# A minibinder on the aromatic face of an I36 peptidase inhibitor

The surface covered by this 66-residue minibinder was a patch of β-strands and loops, with a cluster of aromatic side chains bordered by polar and charged ones. It belonged to a family I36 peptidase inhibitor from Couchioplanes caeruleus.

Target sequence: MKVRYALAGALTAAAVGLVMAPAPAQAAVGDGNVYVWNEAGFNGHRCAWVGNSADWTGAGCRNRASSVFNNGYLGGNDDVRMYWDTNYGGASICVWRGATIENLQTVAFPHNGAGGGQNANDNISSHKWVASC

Starting binder: MVKLYKMKNYFLALDEEDGEIDFILGPFSKDDSIEAIFKRHYRMLKEINPEFAEELLKAYEELLKQ

This is the structural model for those sequences.
């Protein structure tokens, strides 16, 4: 599994003896939304979704999103995979529940599809809730 | 008590009692100050997830004590 983190592998920093237990409950109850903003730092026009979106165009965030917060409910499909193209196409990054990305300019799409290696800022078109990053 | 650990370009928050990861913030620009990062996250979280905002504030205050 190589290309799964926009967050770049906070993975192995997991503490010794800590296997991946249930997601941290302390991140409080989310409201079920993933949020994106068209400016970095959680600023500007905001889009929010409870479910999947095959095309961010209608919400006004396609190829404009610059910051992210996954405020999903704990459990189930609570991580979010964000794609370079509409209809879940192309390269993708994954955002864990409770995680933020305050500036997508610091994130590149992995080489896991069309658009791989490109900066993710202003370059995301769709998302899907997934069981795990 | 949750304790923040600064990695290269993100923060990892661990619960000190069980060692579980509580939350992850980032990645950040290397040029951002810890204070600026905290303030932007706190402002956003106070609106959207106030309990998370409170946890972040406590962890930040502990980080400042070193």
């Amino acid at each position: 599994m190589k290309v799964r983190y926009a967050l770049a592998g906070a993975l192995t920093a997991a503490a010794v003896g800590l296997v991946m237990a249930p997601a941290p409950a302390q991140a409080a109850v989310g409201d079920g939304n993933v949020y994106v903003w068209n400016e970095a730092g959680f600023n500007g026009h905001r889009c929010a979704w409870v479910g999947n979106s095959a095309d961010w165009t209608g919400a006004g965030c396609r190829n404009r999103a610059s910051s992210v917060f996954n405020n999903g409910y704990l459990g189930g499909n609570d991580d979010v995979r964000m794609y370079w193209d509409t209809n879940y196409g192309g390269a993708s990054i994954c955002v864990w529940r409770g995680a933020t990305i305050e500036n997508l300019q610091t994130v590149a799409f992995p080489h896991n599809g069309a658009g791989g290696g490109q900066n993710a800022n202003d370059n995301i078109s769709s998302h899907k809730w997934v069981a795990s990053c | 008590m949750v304790k923040l650990y600064k990695m290269k370009n993100y923060f990892l928050a661990l619960d000190e009692e069980d060692g579980e990861i509580d939350f992850i913030l980032g990645p950040f620009s290397k040029d951002d100050s810890i204070e600026a990062i905290f303030k932007r996250h706190y402002r956003m979280l106070k609106e959207i997830n106030p309990e998370f905002a409170e946890e972040l504030l406590k962890a930040y205050e502990e980080l400042l004590k070193q």

All structures and binding effects here were computed, with no experimental measurements. Each mutant was built on the current lead, the best design up to that point, and compared with it.

## The second helix and the loop before it

The first substitution, E55R, replaced a glutamate in the binder's second helix that rested against target Gln26. Predicted binding was much stronger, and the mutant became the current lead. Arg55 hydrogen-bonded to the backbone of target Ala27, the binder shifted, and binder His41 gained a hydrogen bond to target Glu102. The benefit may have owed more to this resettling than to arginine itself.

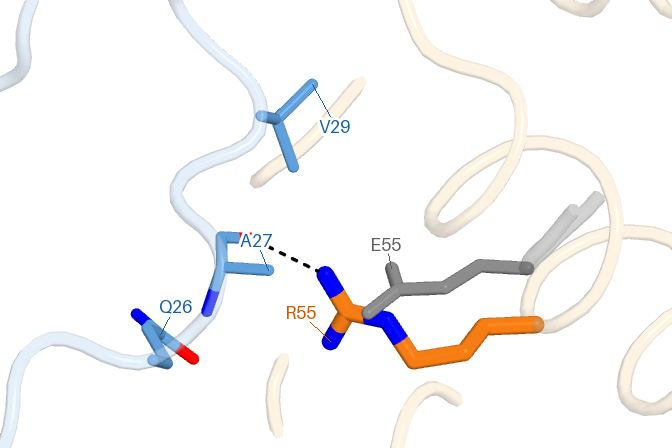
E55R, with the old side chain in gray, the new one in orange, and target Gln26, Ala27 and Val29 in blue. Here and below, any dashes link polar atoms that lie close in one sampled model; only those that persist from model to model count as bonds in the text.

N49E changed a loop asparagine that hydrogen-bonded to the backbone of target Val29. Predicted affinity was lower, so Asn49 stayed. The glutamate touched target Gly30 and formed hydrogen bonds to target Asn71 and the Asp31 backbone. However, it also brought its negative charge close to that of Asp31, and the repulsion probably outweighed those contacts.

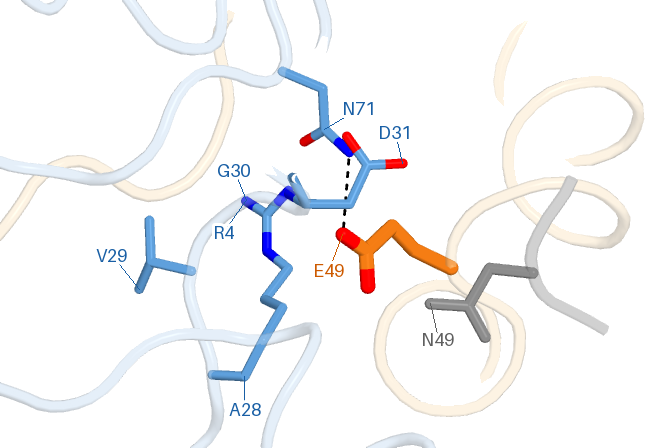
N49E beside target Val29, Gly30, Asp31 and Asn71.

## The third strand and its approach

The next mutant combined D22E, I37V and L63F. Asp22, in the binder's third strand, lay against target Val29; Ile37, in the first helix, grazed target Glu102; and Leu63, in the second, had no lasting target contact. Together the substitutions were predicted to boost binding, and all were carried forward. The contacts stayed essentially the same, leaving the gain unexplained and no single substitution to credit.

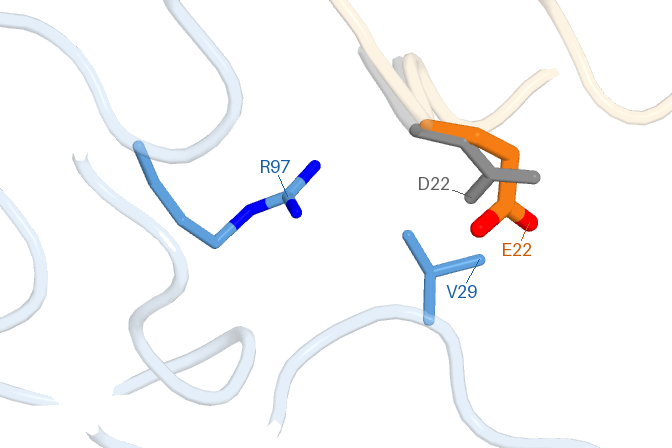
D22E with target Val29 and Arg97.

F23Y added a hydroxyl to a strand phenylalanine that sat against target Phe69 and Thr100. Predicted binding was far weaker, and the substitution was dropped. The mutant could not be placed reliably on the target. Plausibly, the site had neither room nor a hydrogen-bond partner for a polar group at the ring's tip.

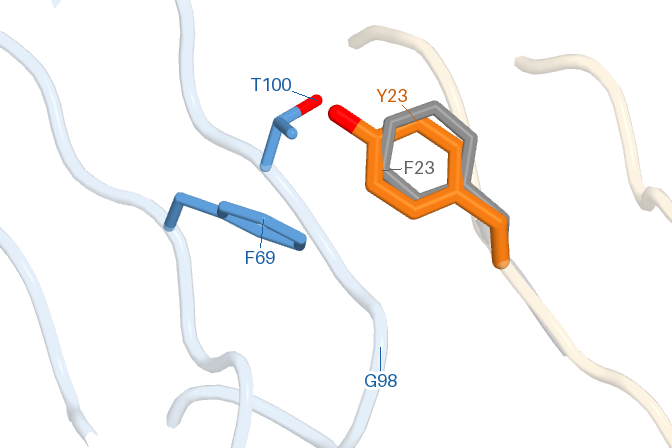
F23Y laid onto the earlier design's pose, with target Phe69, Gly98 and Thr100.

In the loop leading into that strand, E20K reversed the charge of a residue touching target Leu74. Predicted affinity hardly moved, and Glu20 was retained. Lysine also leaned on Leu74, suggesting that charge mattered little to this contact.

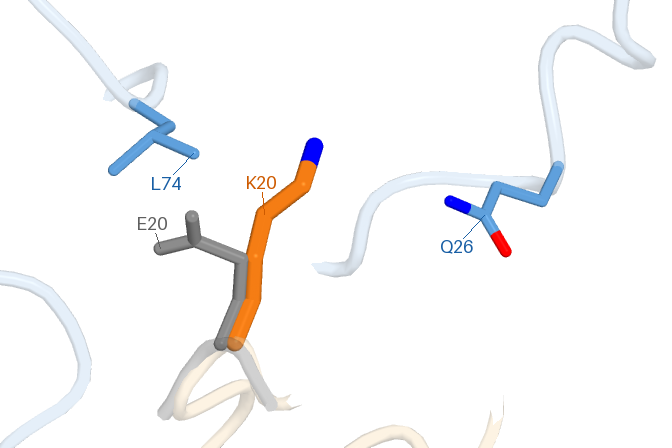
E20K near target Gln26 and Leu74.

I21G, F23Y and I24A came together. The backbone of binder Ile21 hydrogen-bonded to target Arg97, and Phe23 met target Phe69 and Thr100. Binder Ile24 covered target Trp96, Gly98 and Ala99 while pairing its backbone with those of Gly98 and Thr100, as neighbouring strands do in a sheet. The combination was predicted to diminish binding sharply and was discarded. No dependable complex emerged. F23Y had done similar damage alone, so the effects of the other substitutions could not be read.

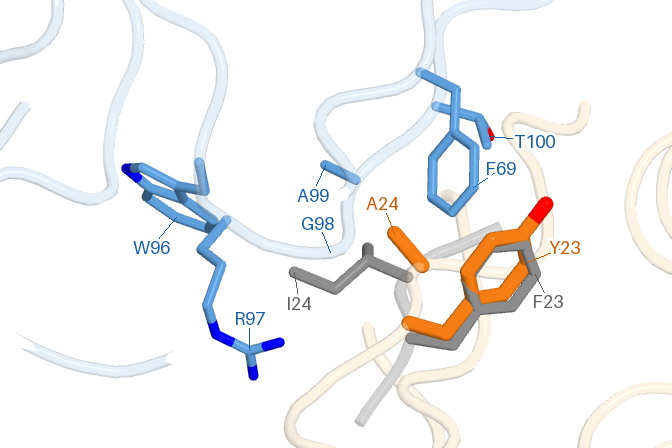
I24A and F23Y laid onto the earlier design's pose, with target Phe69 and Trp96 through Thr100.

## The first helix and the aromatic cluster

Another mutant carried V37I, H41Q and I48L, all in the first helix. Val37 skimmed target Glu102, and Ile48 lay across target Tyr35, Trp37 and Phe69. Between them, His41 nestled against target Phe42 and hydrogen-bonded to target Thr100 and Glu102. Predicted affinity was much lower, and the current lead stood.

The new residues kept those partners, but the binder moved. It gained polar links to target Arg46 and Asn71, while its Glu20, Glu22 and Phe23 lost contact with target Leu74, Val29 and Phe69, respectively. Binder Asp32 also approached the like-charged target Glu102. Altered shapes along the helix may have unseated the strand, though no one substitution could be blamed.

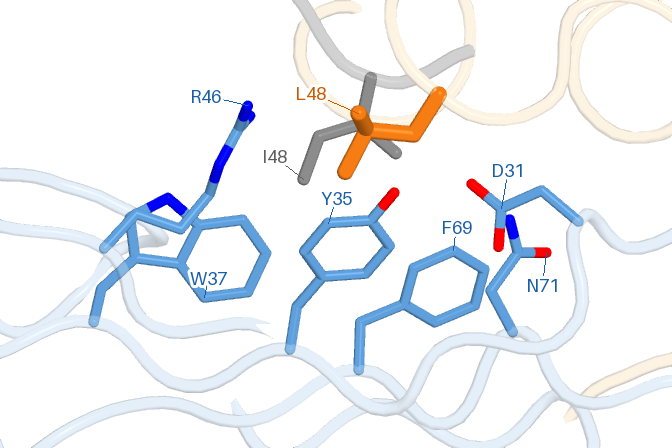
I48L among target Tyr35, Trp37, Phe69 and Asn71.

H41W changed only the histidine lodged against target Phe42, Thr100 and Glu102. This substitution was predicted to diminish binding greatly and was not kept. There was no trustworthy bound arrangement to inspect, but tryptophan was probably too bulky, and its single ring nitrogen unlikely to reproduce histidine's hydrogen bonding.

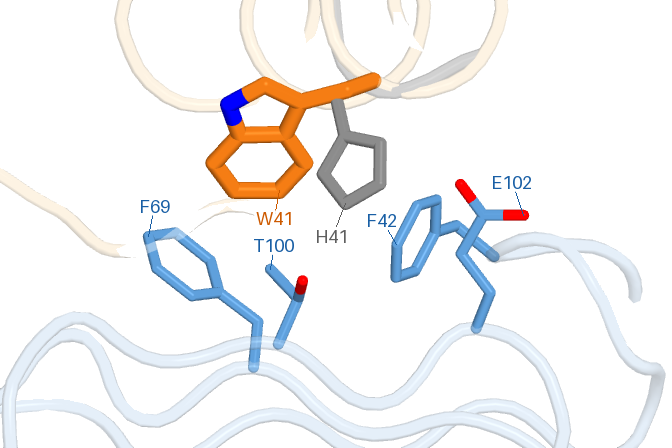
H41W laid onto the earlier design's pose, with target Phe42, Phe69, Thr100 and Glu102.

## Along the strand

E20D shortened the acidic loop residue next to target Leu74. Predicted binding was about the same, and the current lead was unchanged. Aspartate still reached Leu74, so the position seemed as relaxed about length as about charge.

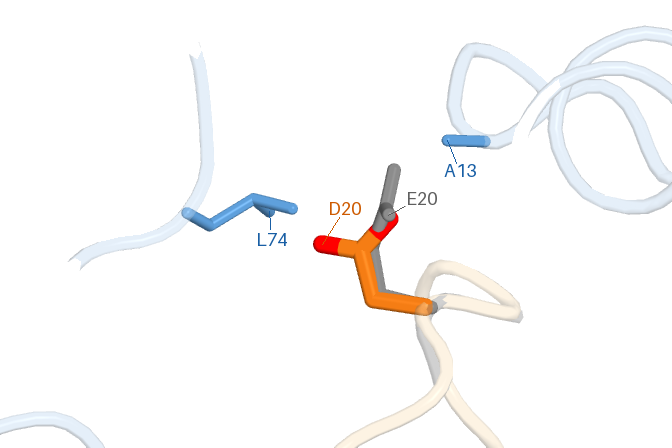
E20D near target Ala13 and Leu74, with the old binder laid onto the new pose.

L25I swapped a strand leucine, in only glancing contact with target Thr100, for its isomer. Predicted affinity was higher, making this mutant the current lead. Ile25 touched Thr100 just as lightly, and the backbone of binder Gly26 lost a hydrogen bond to it, so the contacts did not explain the gain. One possibility was that isoleucine, which branches close to the backbone and favors β-strands, steadied the local structure.

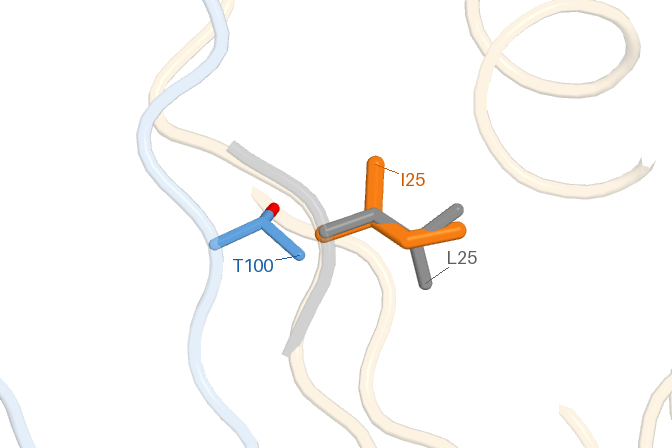
L25I beside target Thr100.

F23W, R43P and E51Y were tried as a set. Phe23 pressed against target Phe69 and Thr100, Arg43 in the first helix hydrogen-bonded to target Asn43 and the Gly41 backbone, and Glu51 in the second had no consistent target partner. The result was far weaker predicted binding, and none was kept.

Trp23 met target Gly98 and Thr100 but left Phe69, and Pro43 lost the arginine's contacts. The binder shifted, taking its Ile24 side chain off target Gly98. New contacts from Tyr51 to target Pro22 and Ala27, and from binder Glu47 to target Arg46, did not compensate. Either the larger ring or a proline within a helix could have been costly.

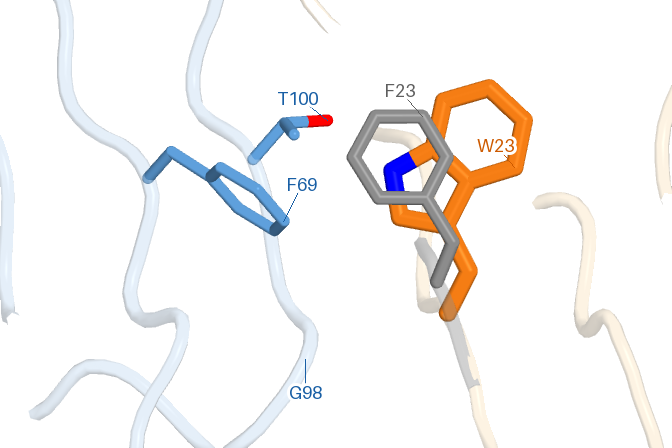
F23W with target Phe69, Gly98 and Thr100.

## The polar rim

R55P replaced the second-helix arginine, which by now hydrogen-bonded to target Gln26. Predicted binding was weaker, and Arg55 remained. Proline made no stable target contact, and in the shifted complex binder Ile48 lost target Phe69, although binder Glu47 formed a salt bridge with target Arg46. Proline lacks the backbone NH that helices rely on, so it may have distorted the nearby packing.

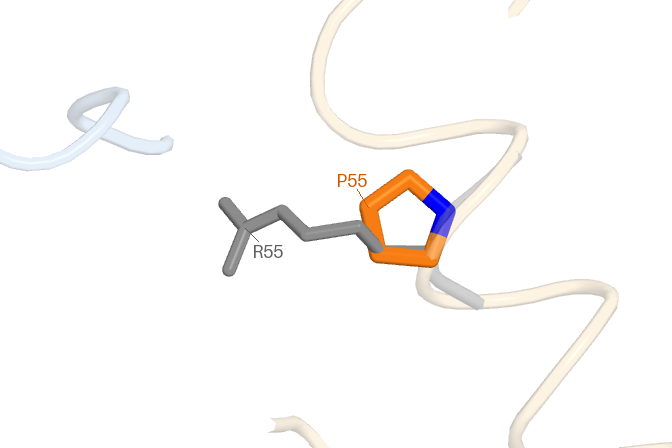
R55P, with the old binder laid onto the new pose and no target residue close enough to draw.

The following mutant joined E20Y, G26E and R40K. Glu20 touched target Leu74, Gly26 in the loop after the strand brushed target Thr100, and Arg40 made a salt bridge with target Glu102. Predicted affinity was far lower, and the set was dropped.

Tyr20 and Lys40 preserved the old contacts, but binder Ile24 no longer lay against target Gly98. Binder Glu26, Phe28 and Asp32 all ended up near target Glu102. Crowding acidic groups together, or losing glycine's flexibility, might have caused the loss, but these substitutions were not tested separately.

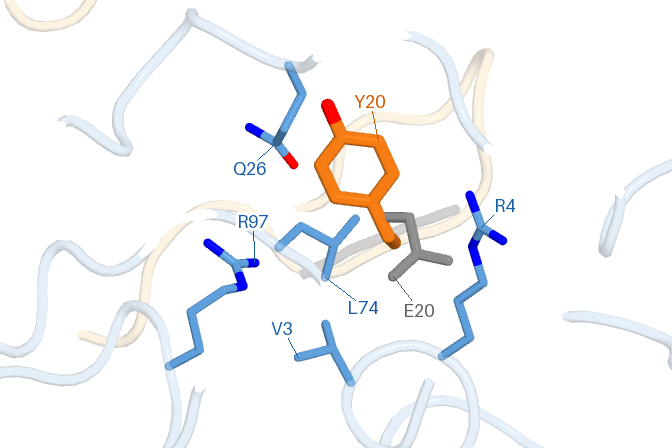
E20Y near target Gln26, Leu74 and Arg97, with the old binder laid onto the new pose.

R55E restored the starting glutamate in place of the arginine bonded to target Gln26. Predicted binding was essentially unchanged, and the current lead kept Arg55. The binder shifted, leaving Glu55 without a regular target partner. The large early gain from E55R therefore seemed to depend on context: after the intervening substitutions, arginine was apparently dispensable.

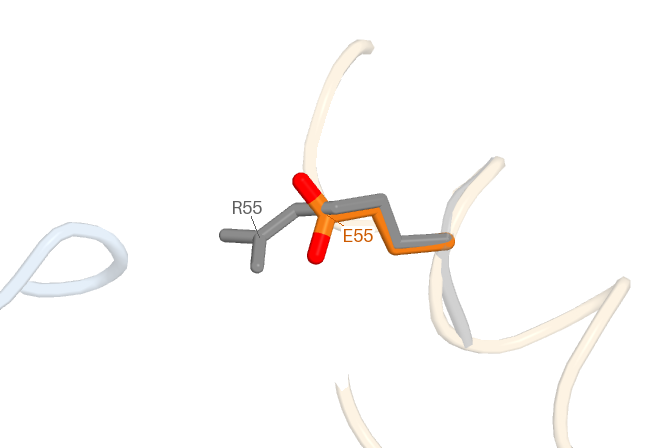
R55E, with the old binder laid onto the new pose and no target residue within drawing distance.

## Where the backbones paired

F23L, I24A and N49Q were introduced together. Phe23 contacted target Phe69 and Thr100, Ile24 lay over target Gly98 and Ala99 at the strand pairing, and Asn49 hydrogen-bonded to the backbones of target Ala28 and Val29. The mutant had lower predicted affinity and was set aside.

Leu23 held only target Phe69, and Ala24 kept the backbone pairing but lost its packing against target Gly98. Gln49 switched to target Asn71, while binder Phe52 came away from target Val29. Thinner hydrophobic packing was a likely contributor.

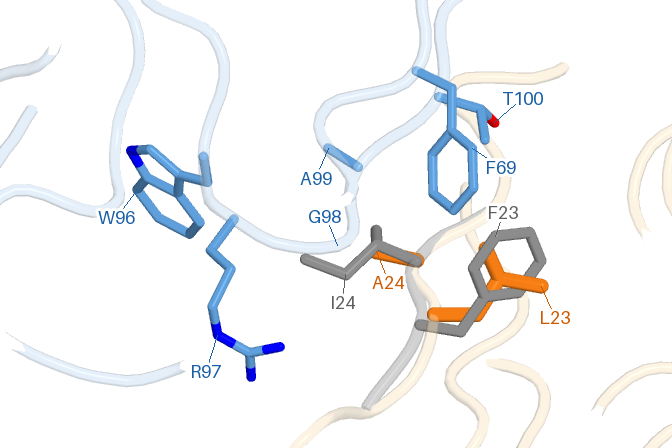
I24A and F23L with target Phe69, Gly98, Ala99 and Thr100.

I24A alone trimmed the side chain covering target Gly98 and Ala99. It was predicted to diminish binding severely, so Ile24 stayed. The backbone hydrogen bonds survived, but the packing against Gly98 went, suggesting that the pairing needed isoleucine's bulk or its preference for strands. The contacts did not reveal why the preceding triple mutant had suffered less.

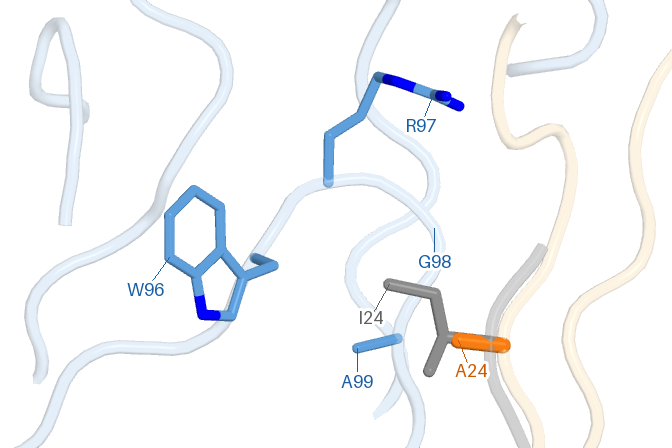
I24A beside target Trp96, Arg97, Gly98 and Ala99.

I21V shortened the loop residue whose backbone hydrogen-bonded to target Arg97. Predicted affinity held level, and Ile21 was retained. Valine made the same bond, as might be expected of a contact that did not involve the side chain.

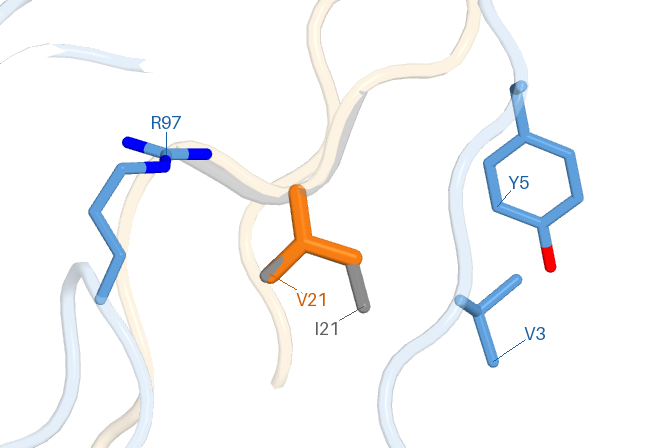
I21V near target Val3, Tyr5 and Arg97, with the old binder laid onto the new pose.

## Polar side chains on the helices

H41L put a nonpolar residue where histidine touched target Phe42 and hydrogen-bonded to target Thr100 and Glu102. Predicted binding was much weaker, and His41 stayed. As with tryptophan, no reliable binding position was found. Leucine's side chain cannot form hydrogen bonds, so the site probably needed histidine's polarity as well as its shape.

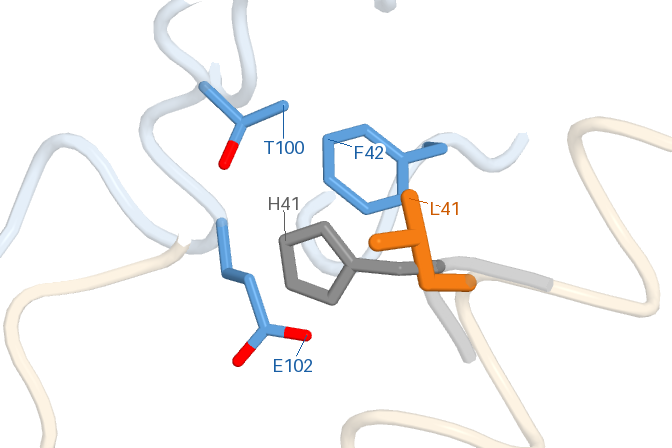
H41L laid onto the earlier design's pose, with target Phe42, Thr100 and Glu102.

R55Y exchanged the arginine that reached target Gln26 for an aromatic residue. There was no appreciable change in predicted affinity, and the substitution was not adopted. Tyr55 made no persistent target contact, consistent with a position that now mainly needed to remain helical.

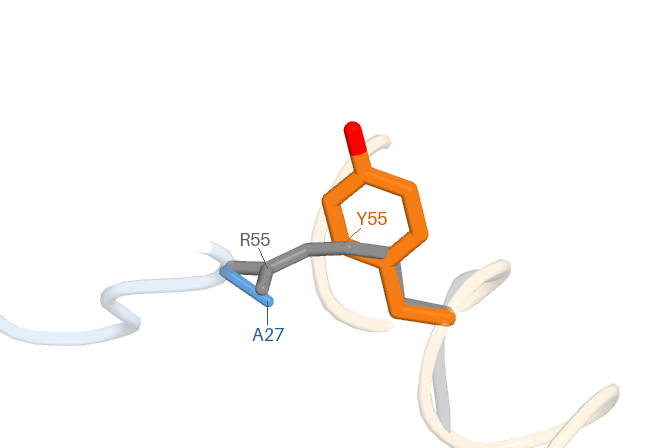
R55Y near target Ala27, with the old binder laid onto the new pose.

## The whole interface

The best design carried D22E, L25I, I37V, E55R and L63F. Its predicted binding was far stronger than that of the starting binder, and its interface was modelled with confidence.

Final binder: MVKLYKMKNYFLALDEEDGEIEFIIGPFSKDDSIEAVFKRHYRMLKEINPEFAERLLKAYEEFLKQ

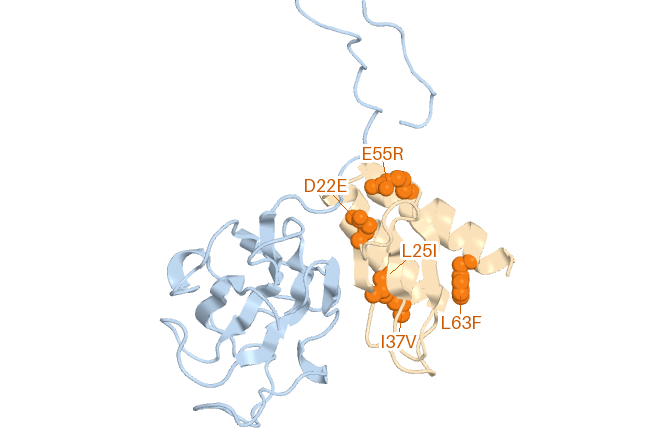
The final complex, with the target in pale blue, the binder in pale orange, and side chains that differ from the start as orange spheres.

The predictions favored a binder strand paired with the backbone of target Gly98 and Thr100. It did best with phenylalanine at 23 against target Phe69 and Thr100, a substantial branched side chain such as isoleucine at 24, and isoleucine over leucine at 25. On the first helix, they favored the compact, hydrogen-bonding ring of His41 between target Phe42, Thr100 and Glu102. The binder's hydrophobic Met44, Leu45 and Ile48 covered the aromatic cluster, its Arg40 paired with target Glu102, and its Arg43 bonded to target Gly41 and Asn43, though none of these was varied alone.

At the edges, the predictions preferred neutral asparagine to glutamate at binder position 49, and tolerated lysine or aspartate at 20, valine at 21, and glutamate or tyrosine at 55. They argued against tyrosine at 23, alanine at 24, leucine or tryptophan at 41, and proline in the helices. Added negative charge also looked best avoided near target Asp31 and, less certainly, target Glu102.